Scientist: A phenylalanine, flanked in its helix by an isoleucine and an arginine, marks this site on a bacterial DUF5659 domain-containing protein.

The target sequence is: MAASSLETTDIFRGAFFMCMGGDLADIRFRTNGKQIATFSFTGEDLQKHDLAYRNGRALVNPLQFREALNHLRDILFERLRKQQSQRNEMRYDRKRKDKRHQAYSRY

The starting minibinder, 86 residues long, is: SVQEFLAEIDFAVLAGLEMDADEIYEEAQEAGLSEKELERALQNLRMSIAYLKSWVEDAKKKGDEERVKIEESQIKVLEEVLKRLQ

The predicted pose of the binder on its target:
């Protein structure tokens, strides 16, 4: 079994990778300047699937694709809510002595 | 580049960020999109609009009025951008 990984900022390409059995391994945010998310996927034969996608030969179950997009959106939304919540907690948690500190990227 | 242009829109759509049609249109003009790149952008915008409409209905079912408001606003902005770019 050949494991591979691909990164993309294209949410539709990302949803396609999930339909083909890919796993979302990471989301990286760039927030200095323009706000962009880069999605990292792992899985078998992702390069082959990506070629099919770019050549217009990709085939997907429409319901599965819709659910993959919903999943990406839910994950991203939750990640951003956690980041905002943690930032607010740190400013108010100085009185509660919360020692966990994470640098948040600026909008 | 077309990829950075679309990546910023994709992020805003997923994250529920406010969008400004004039700003997006200006960024598209500054990107200097080729005819083929414009076609890619138009298709991406059409897909984003279609899925946002579905997400509005999901948000309504959940009673998530904040998400409904954000997503409806995004649809309006992207439809305006699409119209200007065509």
């Amino acid at each position: 079994m050949a494991a591979s990984s691909l990164e993309t900022t294209d949410i539709f390409r990302g949803a396609f990778f999930m339909c083909m059995g890919g796993d979302l391994a990471d989301i990286r945010f760039r927030t200095n300047g323009k706000q962009i998310a880069t999605f990292s996927f792992t899985g078998e034969d992702l390069q082959k699937h990506d070629l099919a996608y770019r050549n217009g030969r990709a085939l997907v179950n429409p319901l599965q694709f819709r659910e993959a997009l919903n999943h990406l959106r839910d994950i991203l939304f939750e990640r951003l809510r956690k980041q905002q919540s943690q930032r607010n907690e740190m400013r108010y948690d100085r009185k509660r002595k919360d020692k966990r500190h994470q640098a948040y990227s600026r909008y | 580049s077309v990829q950075e242009f679309l990546a910023e829109i994709d992020f805003a759509v997923l994250a529920g960020l406010e969008m400004d049609a004039d700003e997006i249109y200006e960024e598209a003009q500054e990107a200097g999109l080729s005819e083929k790149e414009l076609e890619r952008a138009l298709q991406n915008l059409r897909m984003s609009i279609a899925y946002l409409k579905s997400w509005v209905e999901d948000a309504k079912k959940k009673g998530d009025e904040e998400r409904v408001k954000i997503e409806e606003s995004q649809i309006k902005v992207l439809e305006e951008v699409l119209k200007r770019l065509q």

How do they meet?

Colleague: That phenylalanine, target F12, faces binder helix 3, while binder helix 1 lies against target I11, I36, L76 and their neighbors. All the structures and outcomes here are model predictions, untested by experiment. Each design is compared with the baseline, the best one so far.

Scientist: Binder N44, in helix 3, rests against target F12. What does N44->F do?

Colleague: It is computed to be strongly unfavorable. No reliable pose emerges, so contacts cannot explain why.

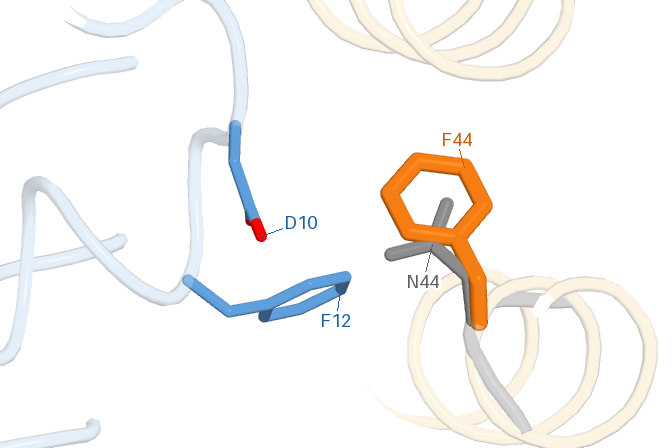
N44->F laid onto the earlier pose, with the old side chain gray, the new one orange, and target D10 and F12 blue. These views use one predicted model apiece and draw its polar contacts as dashes; some don't hold up in repeat predictions, and the text doesn't count them.

Scientist: In helix 1, binder A7 sits against target T9 and I36. How about A7->G?

Colleague: That is computed to be unfavorable, and the binder's placement becomes uncertain. Glycine removes a packing methyl group and may also loosen the helix.

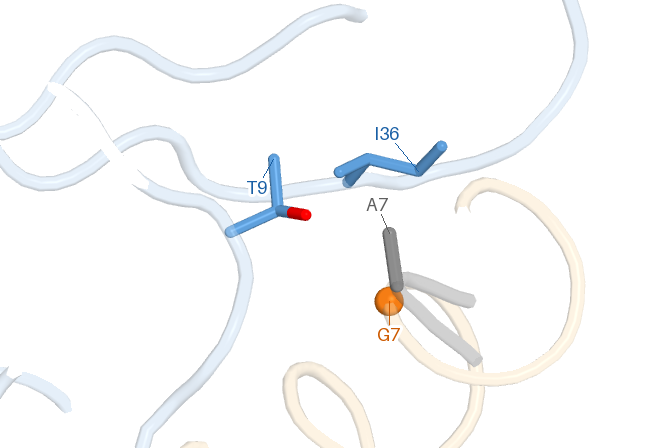
A7->G beside target T9 and I36.

Scientist: Binder D10 touches target I11 and hydrogen bonds to its backbone, close to the target's own D10. What about D10->G + N44->F, which also replaces the asparagine on target F12?

Colleague: The pair is computed to be favorable and becomes the baseline. Binder G10 only grazes target I11, F44 packs against target I11 and F12, and binder E4 reaches target I36. Since N44->F alone loses, D10->G makes the difference in that background, perhaps by relieving repulsion between the aspartates.

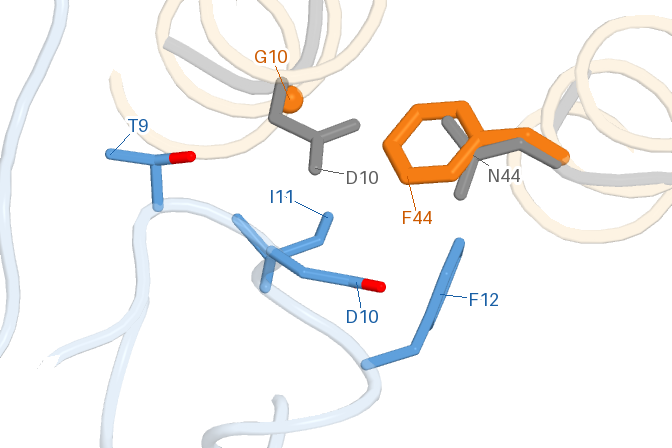
D10->G + N44->F with target T9, D10, I11 and F12.

Scientist: Binder G10 grazes target I11, and L14, a helical turn along, contacts target I11, R73 and L76. And G10->E + L14->F?

Colleague: This design is computed to be strongly unfavorable. In a shifted pose, both new side chains touch target I11 and F12, and F14 trades target L76 for L69. E10 restores a negative charge near target D10, so repulsion, bulk or both could be responsible.

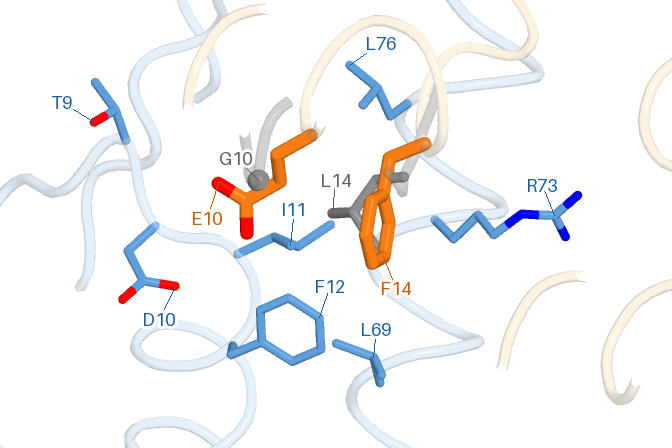
G10->E + L14->F among target D10, I11, F12, L69, R73 and L76.

Scientist: Binder S54, in helix 3, hydrogen bonds to target R66. What happens with S54->E?

Colleague: It is computed to be about neutral, so the baseline stays. E54 forms a salt bridge with target R66, but the pose moves and binder D58 loses its own, as does binder E4 with target R30. Gains and losses plausibly cancel.

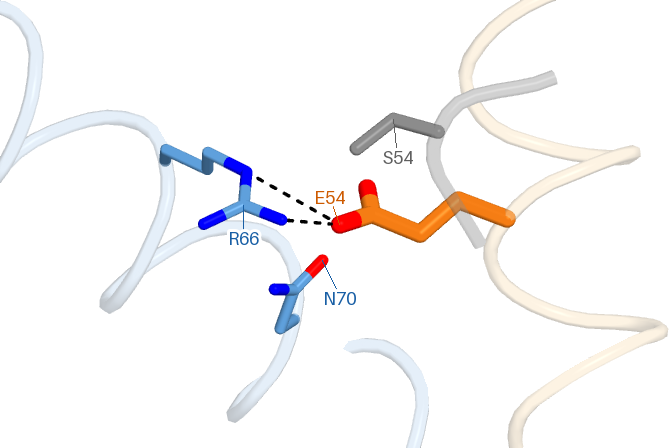
S54->E near target R66 and N70.

Scientist: Binder S48, in the same helix, just brushes target F12. How does S48->Q fare?

Colleague: The mutation is computed to be unfavorable. Glutamine hardly touches F12 either, and the binder shifts, gaining contact with target F77 while helix 1 loses some with target T9, R30 and I36. The local contacts don't explain that movement.

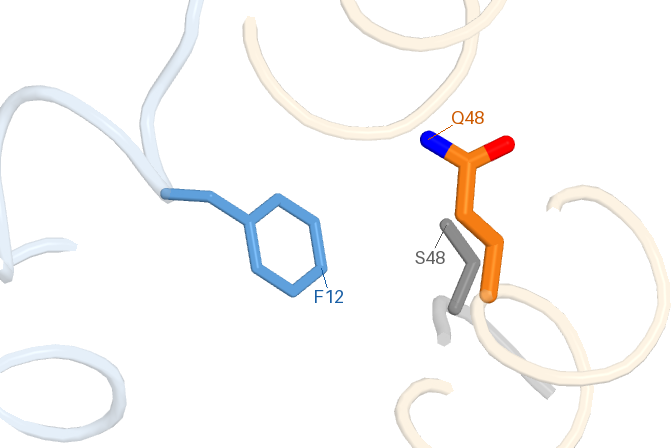
S48->Q next to target F12.

Scientist: What about L14->F by itself, replacing the binder leucine against target I11, R73 and L76?

Colleague: On its own it is computed to be strongly unfavorable, with no dependable pose. The ring probably fits this space poorly, and it does harm even without G10->E.

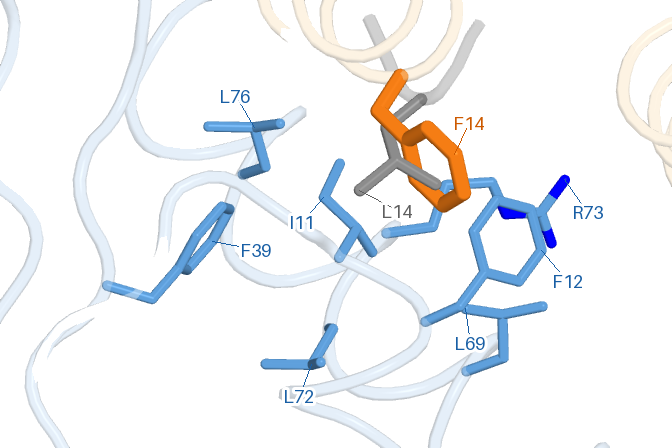
L14->F among target I11, F39, L72, R73 and L76.

Scientist: And L14->V, at that same spot?

Colleague: This too is computed to be strongly unfavorable. Valine keeps target I11 and L76 but loses R73, and the pose shifts. With both larger and smaller side chains losing, leucine's length and shape seem to matter.

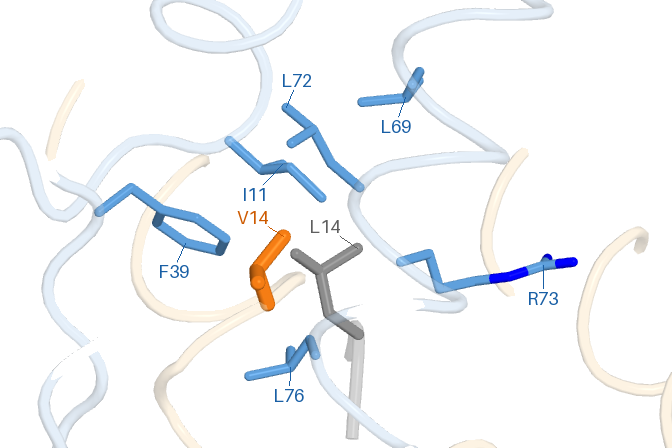
L14->V with target I11, F39, R73 and L76.

Scientist: Binder E8, in helix 1, leans on target K34, and F44 on target I11 and F12. What comes of E8->Q + F44->P?

Colleague: Together they are computed to be highly unfavorable. The binder moves, and neither new residue keeps a stable target contact. Proline may disrupt helix 3, and glutamine removes a charge near a basic loop, but their effects can't be separated.

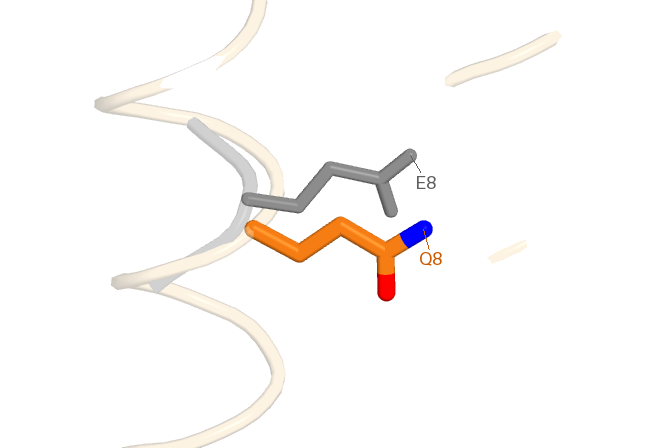
E8->Q, with the old binder laid onto the new pose and no target residue close enough to draw.

Scientist: Binder Q3, early in helix 1, lightly touches target T9. What does Q3->E give?

Colleague: It is computed to be favorable and joins the baseline. E3 still only skims T9, while binder M47 gains contact with target F65. A negative charge near a helix's N-terminus can stabilize it, though the contacts themselves offer no clear explanation.

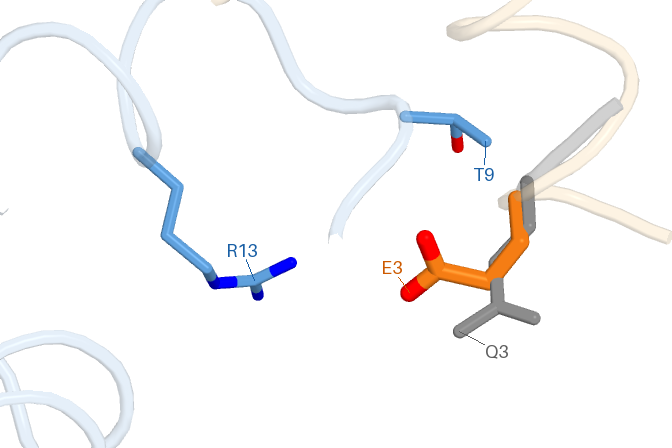
Q3->E near target T9 and R13.

Scientist: Binder F11, in helix 1, nestles among target F29, Q35, I36, A37 and L80. How about F11->Y?

Colleague: The added hydroxyl is computed to be strongly unfavorable, and no trustworthy pose remains. This largely nonpolar pocket probably lacks either room or a hydrogen-bond partner for it.

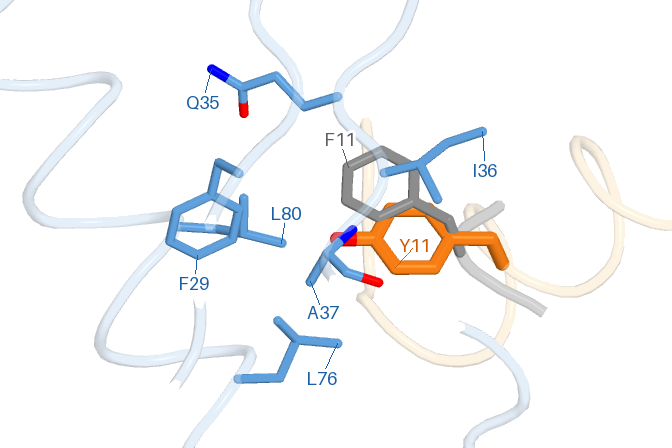
F11->Y among target F29, Q35, I36, A37, L76 and L80.

Scientist: Nearby, binder A15 makes glancing contact with target L76, F77 and L80. And A15->E?

Colleague: That is computed to be very unfavorable, leaving the binding geometry unresolved. A longer, charged side chain would likely crowd this hydrophobic patch and shed water without compensation.

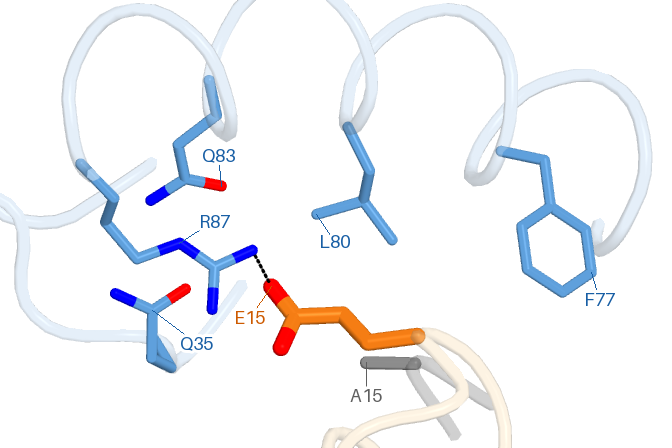
A15->E with target Q35, F77, L80, Q83 and R87.

Scientist: Binder F11 fills the pocket by target F29, and L14 meets target I11, R73 and L76. What about F11->W + L14->Q?

Colleague: The combination is computed to be strongly unfavorable. In a rearranged pose, W11 retains only target I36, while Q14 hydrogen bonds to the backbone of target T9 and A37. Those bonds apparently cannot replace the lost hydrophobic packing, though neither mutation can be blamed alone.

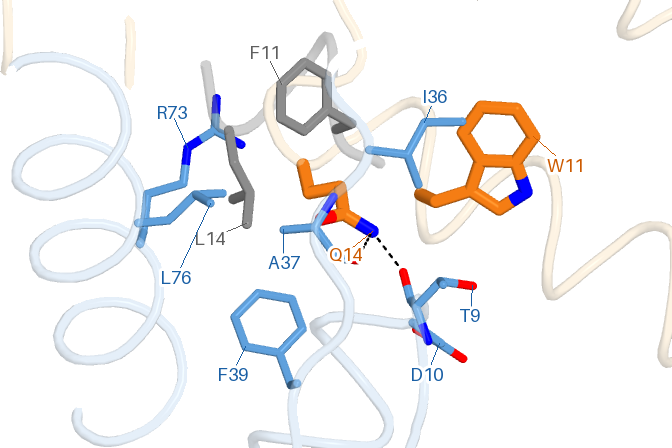
F11->W + L14->Q with target T9, I36, A37, R73 and L76.

Scientist: In helix 3, binder Y51 contacts target F12, F65, R66 and L69. Binder W55 lies on target L69 and R73 and hydrogen bonds to N70. What does Y51->S + W55->E do?

Colleague: It is computed to be strongly unfavorable, and the binder has no convincing placement. Removing both rings presumably strips too much packing from helix 3.

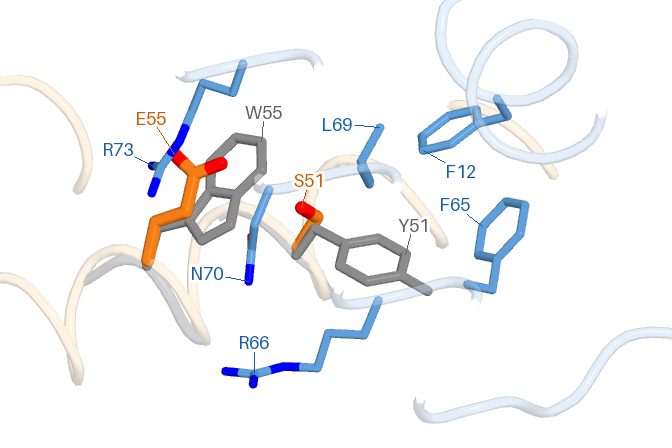
Y51->S + W55->E laid onto the earlier pose, with target F12, F65, R66, L69, N70 and R73.

Scientist: Binder M47, also in helix 3, touches target F12 and F65. How does M47->I compare?

Colleague: The swap is computed to be unfavorable. Isoleucine keeps F12 but loses F65, suggesting that methionine's flexible reach matters. New contacts from binder R67 to target D74 and F77 seem not to compensate.

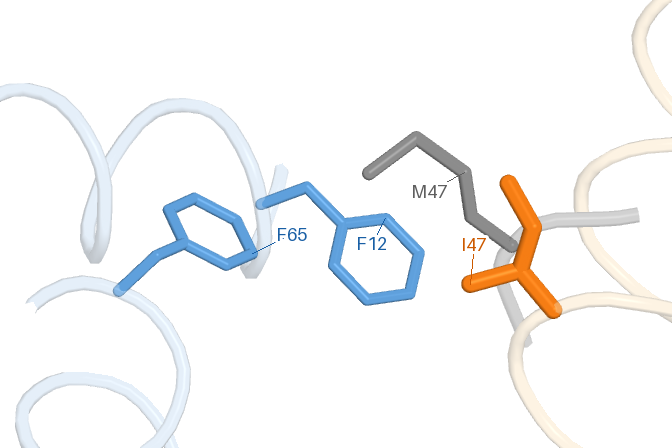
M47->I beside target F12 and F65.

Scientist: Binder G16, in a loop, and E27, in helix 2, have no consistent target contact. What about G16->S + E27->D?

Colleague: This pair is computed to be favorable, and both mutations carry forward. S16 meets target F77, and D27 forms a salt bridge with target K34. Binder E23 also pairs with K34, and binder L14 reaches target L72. Either mutation might help by extending the interface at its edges.

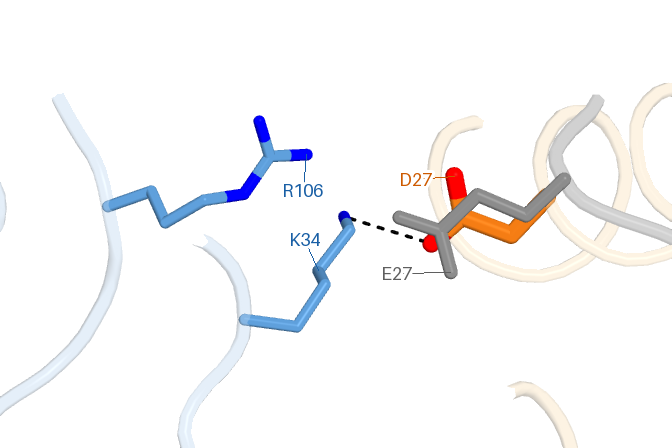
E27->D with target K34 and R106.

Scientist: Binder W55 has those contacts with target L69, N70 and R73. What happens with W55->N?

Colleague: It is computed to be favorable and enters the baseline. N55 scarcely touches target N70 and R73. Binder Y51 gains a hydrogen bond to target N70 while leaving F12 and F65, binder E8 gains target I36, and binder S16 loses target F77. Removing the bulky ring may let the tyrosine settle differently, although these mixed changes don't establish a cause.

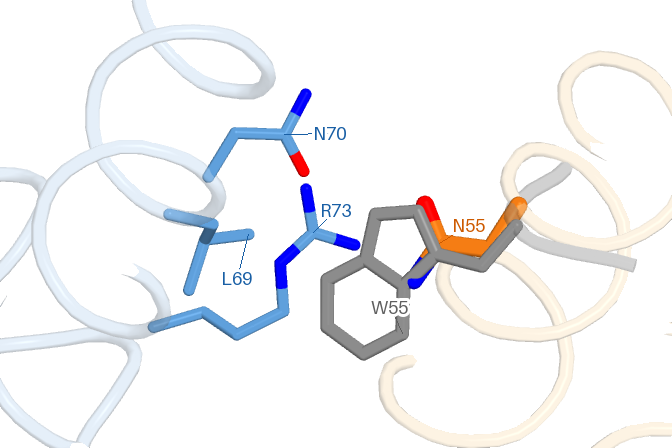
W55->N near target L69, N70 and R73.

Scientist: Binder F44 now rests on target F12 alone. And F44->M?

Colleague: Methionine is computed to be unfavorable there. It still touches F12, while binder S54 gains a hydrogen bond to target R66 and binder E8 loses target I36. In this background, an aromatic ring may match F12 better than a flexible chain does.

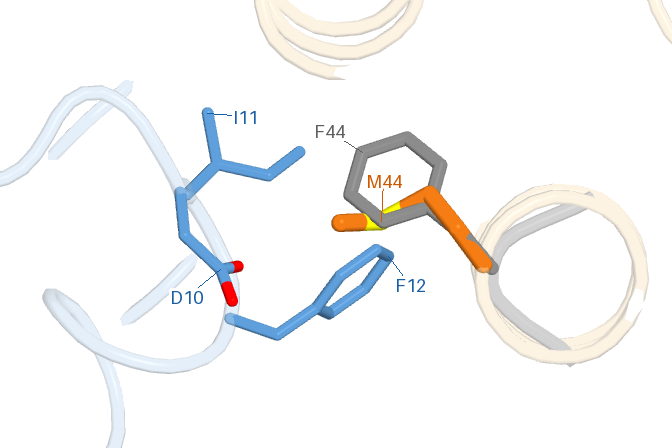
F44->M with target D10, I11 and F12.

Scientist: Binder E8 forms a salt bridge with target R30 and touches K34 and I36, while binder M19, in a loop, has no lasting contact. What about E8->H + M19->L?

Colleague: The result is computed to be essentially neutral, and neither mutation is kept. H8 retains target K34 and hydrogen bonds to the backbone of target Q35, perhaps offsetting the lost salt bridge. L19 makes no stable contact either.

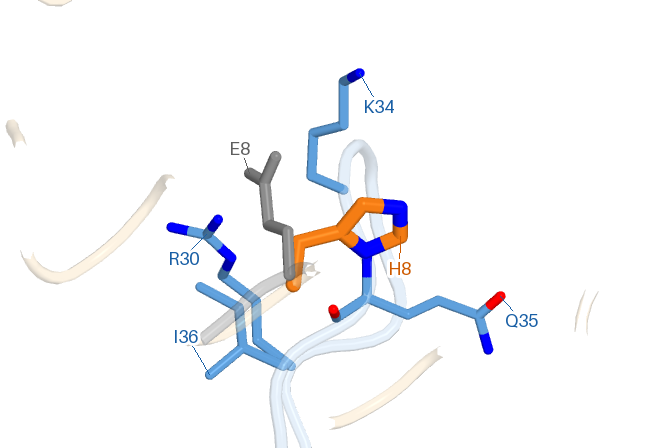
E8->H among target R30, K34, Q35 and I36.

Scientist: Which design is best overall?

Colleague: The one carrying Q3->E + D10->G + G16->S + E27->D + N44->F + W55->N. It is computed to be far more favorable than the start, with a confidently predicted interface.

Its sequence is: SVEEFLAEIGFAVLASLEMDADEIYEDAQEAGLSEKELERALQFLRMSIAYLKSNVEDAKKKGDEERVKIEESQIKVLEEVLKRLQ

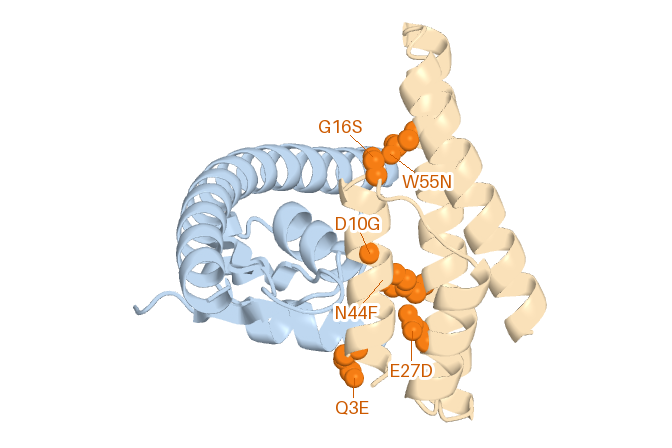
The final complex, with the target pale blue, the binder pale orange, and side chains that differ from the start as orange spheres.

Scientist: So what does this target want from a binder?

Colleague: The predictions favor a closely fitted hydrophobic face on helix 1. That means binder A7 against target T9 and I36, phenylalanine at binder position 11 in the pocket lined by target F29, I36, A37, L76 and L80, and leucine at 14 against target I11, R73 and L76.

On helix 3, they favor methionine at 47, spanning target F12 and F65, and phenylalanine at 44 on target F12, which appears in winning designs only alongside binder G10. Binder Y51 stays against target L69 and N70, though it is never varied alone, and position 55 does better with asparagine than tryptophan.

Around the rim, the favored design offers acidic residues, with binder E4 and E8 pairing with target R30 and binder D27 with target K34. A new salt bridge is no guarantee of a gain, however. The predictions argue against glycine at binder position 7, tyrosine at 11, phenylalanine or valine at 14, glutamate at 15 and glutamine at 48. Less certainly, because the evidence comes from paired mutations, they also discourage negative charge beside target D10, proline in helix 3, and removing the rings at binder positions 51 and 55 together.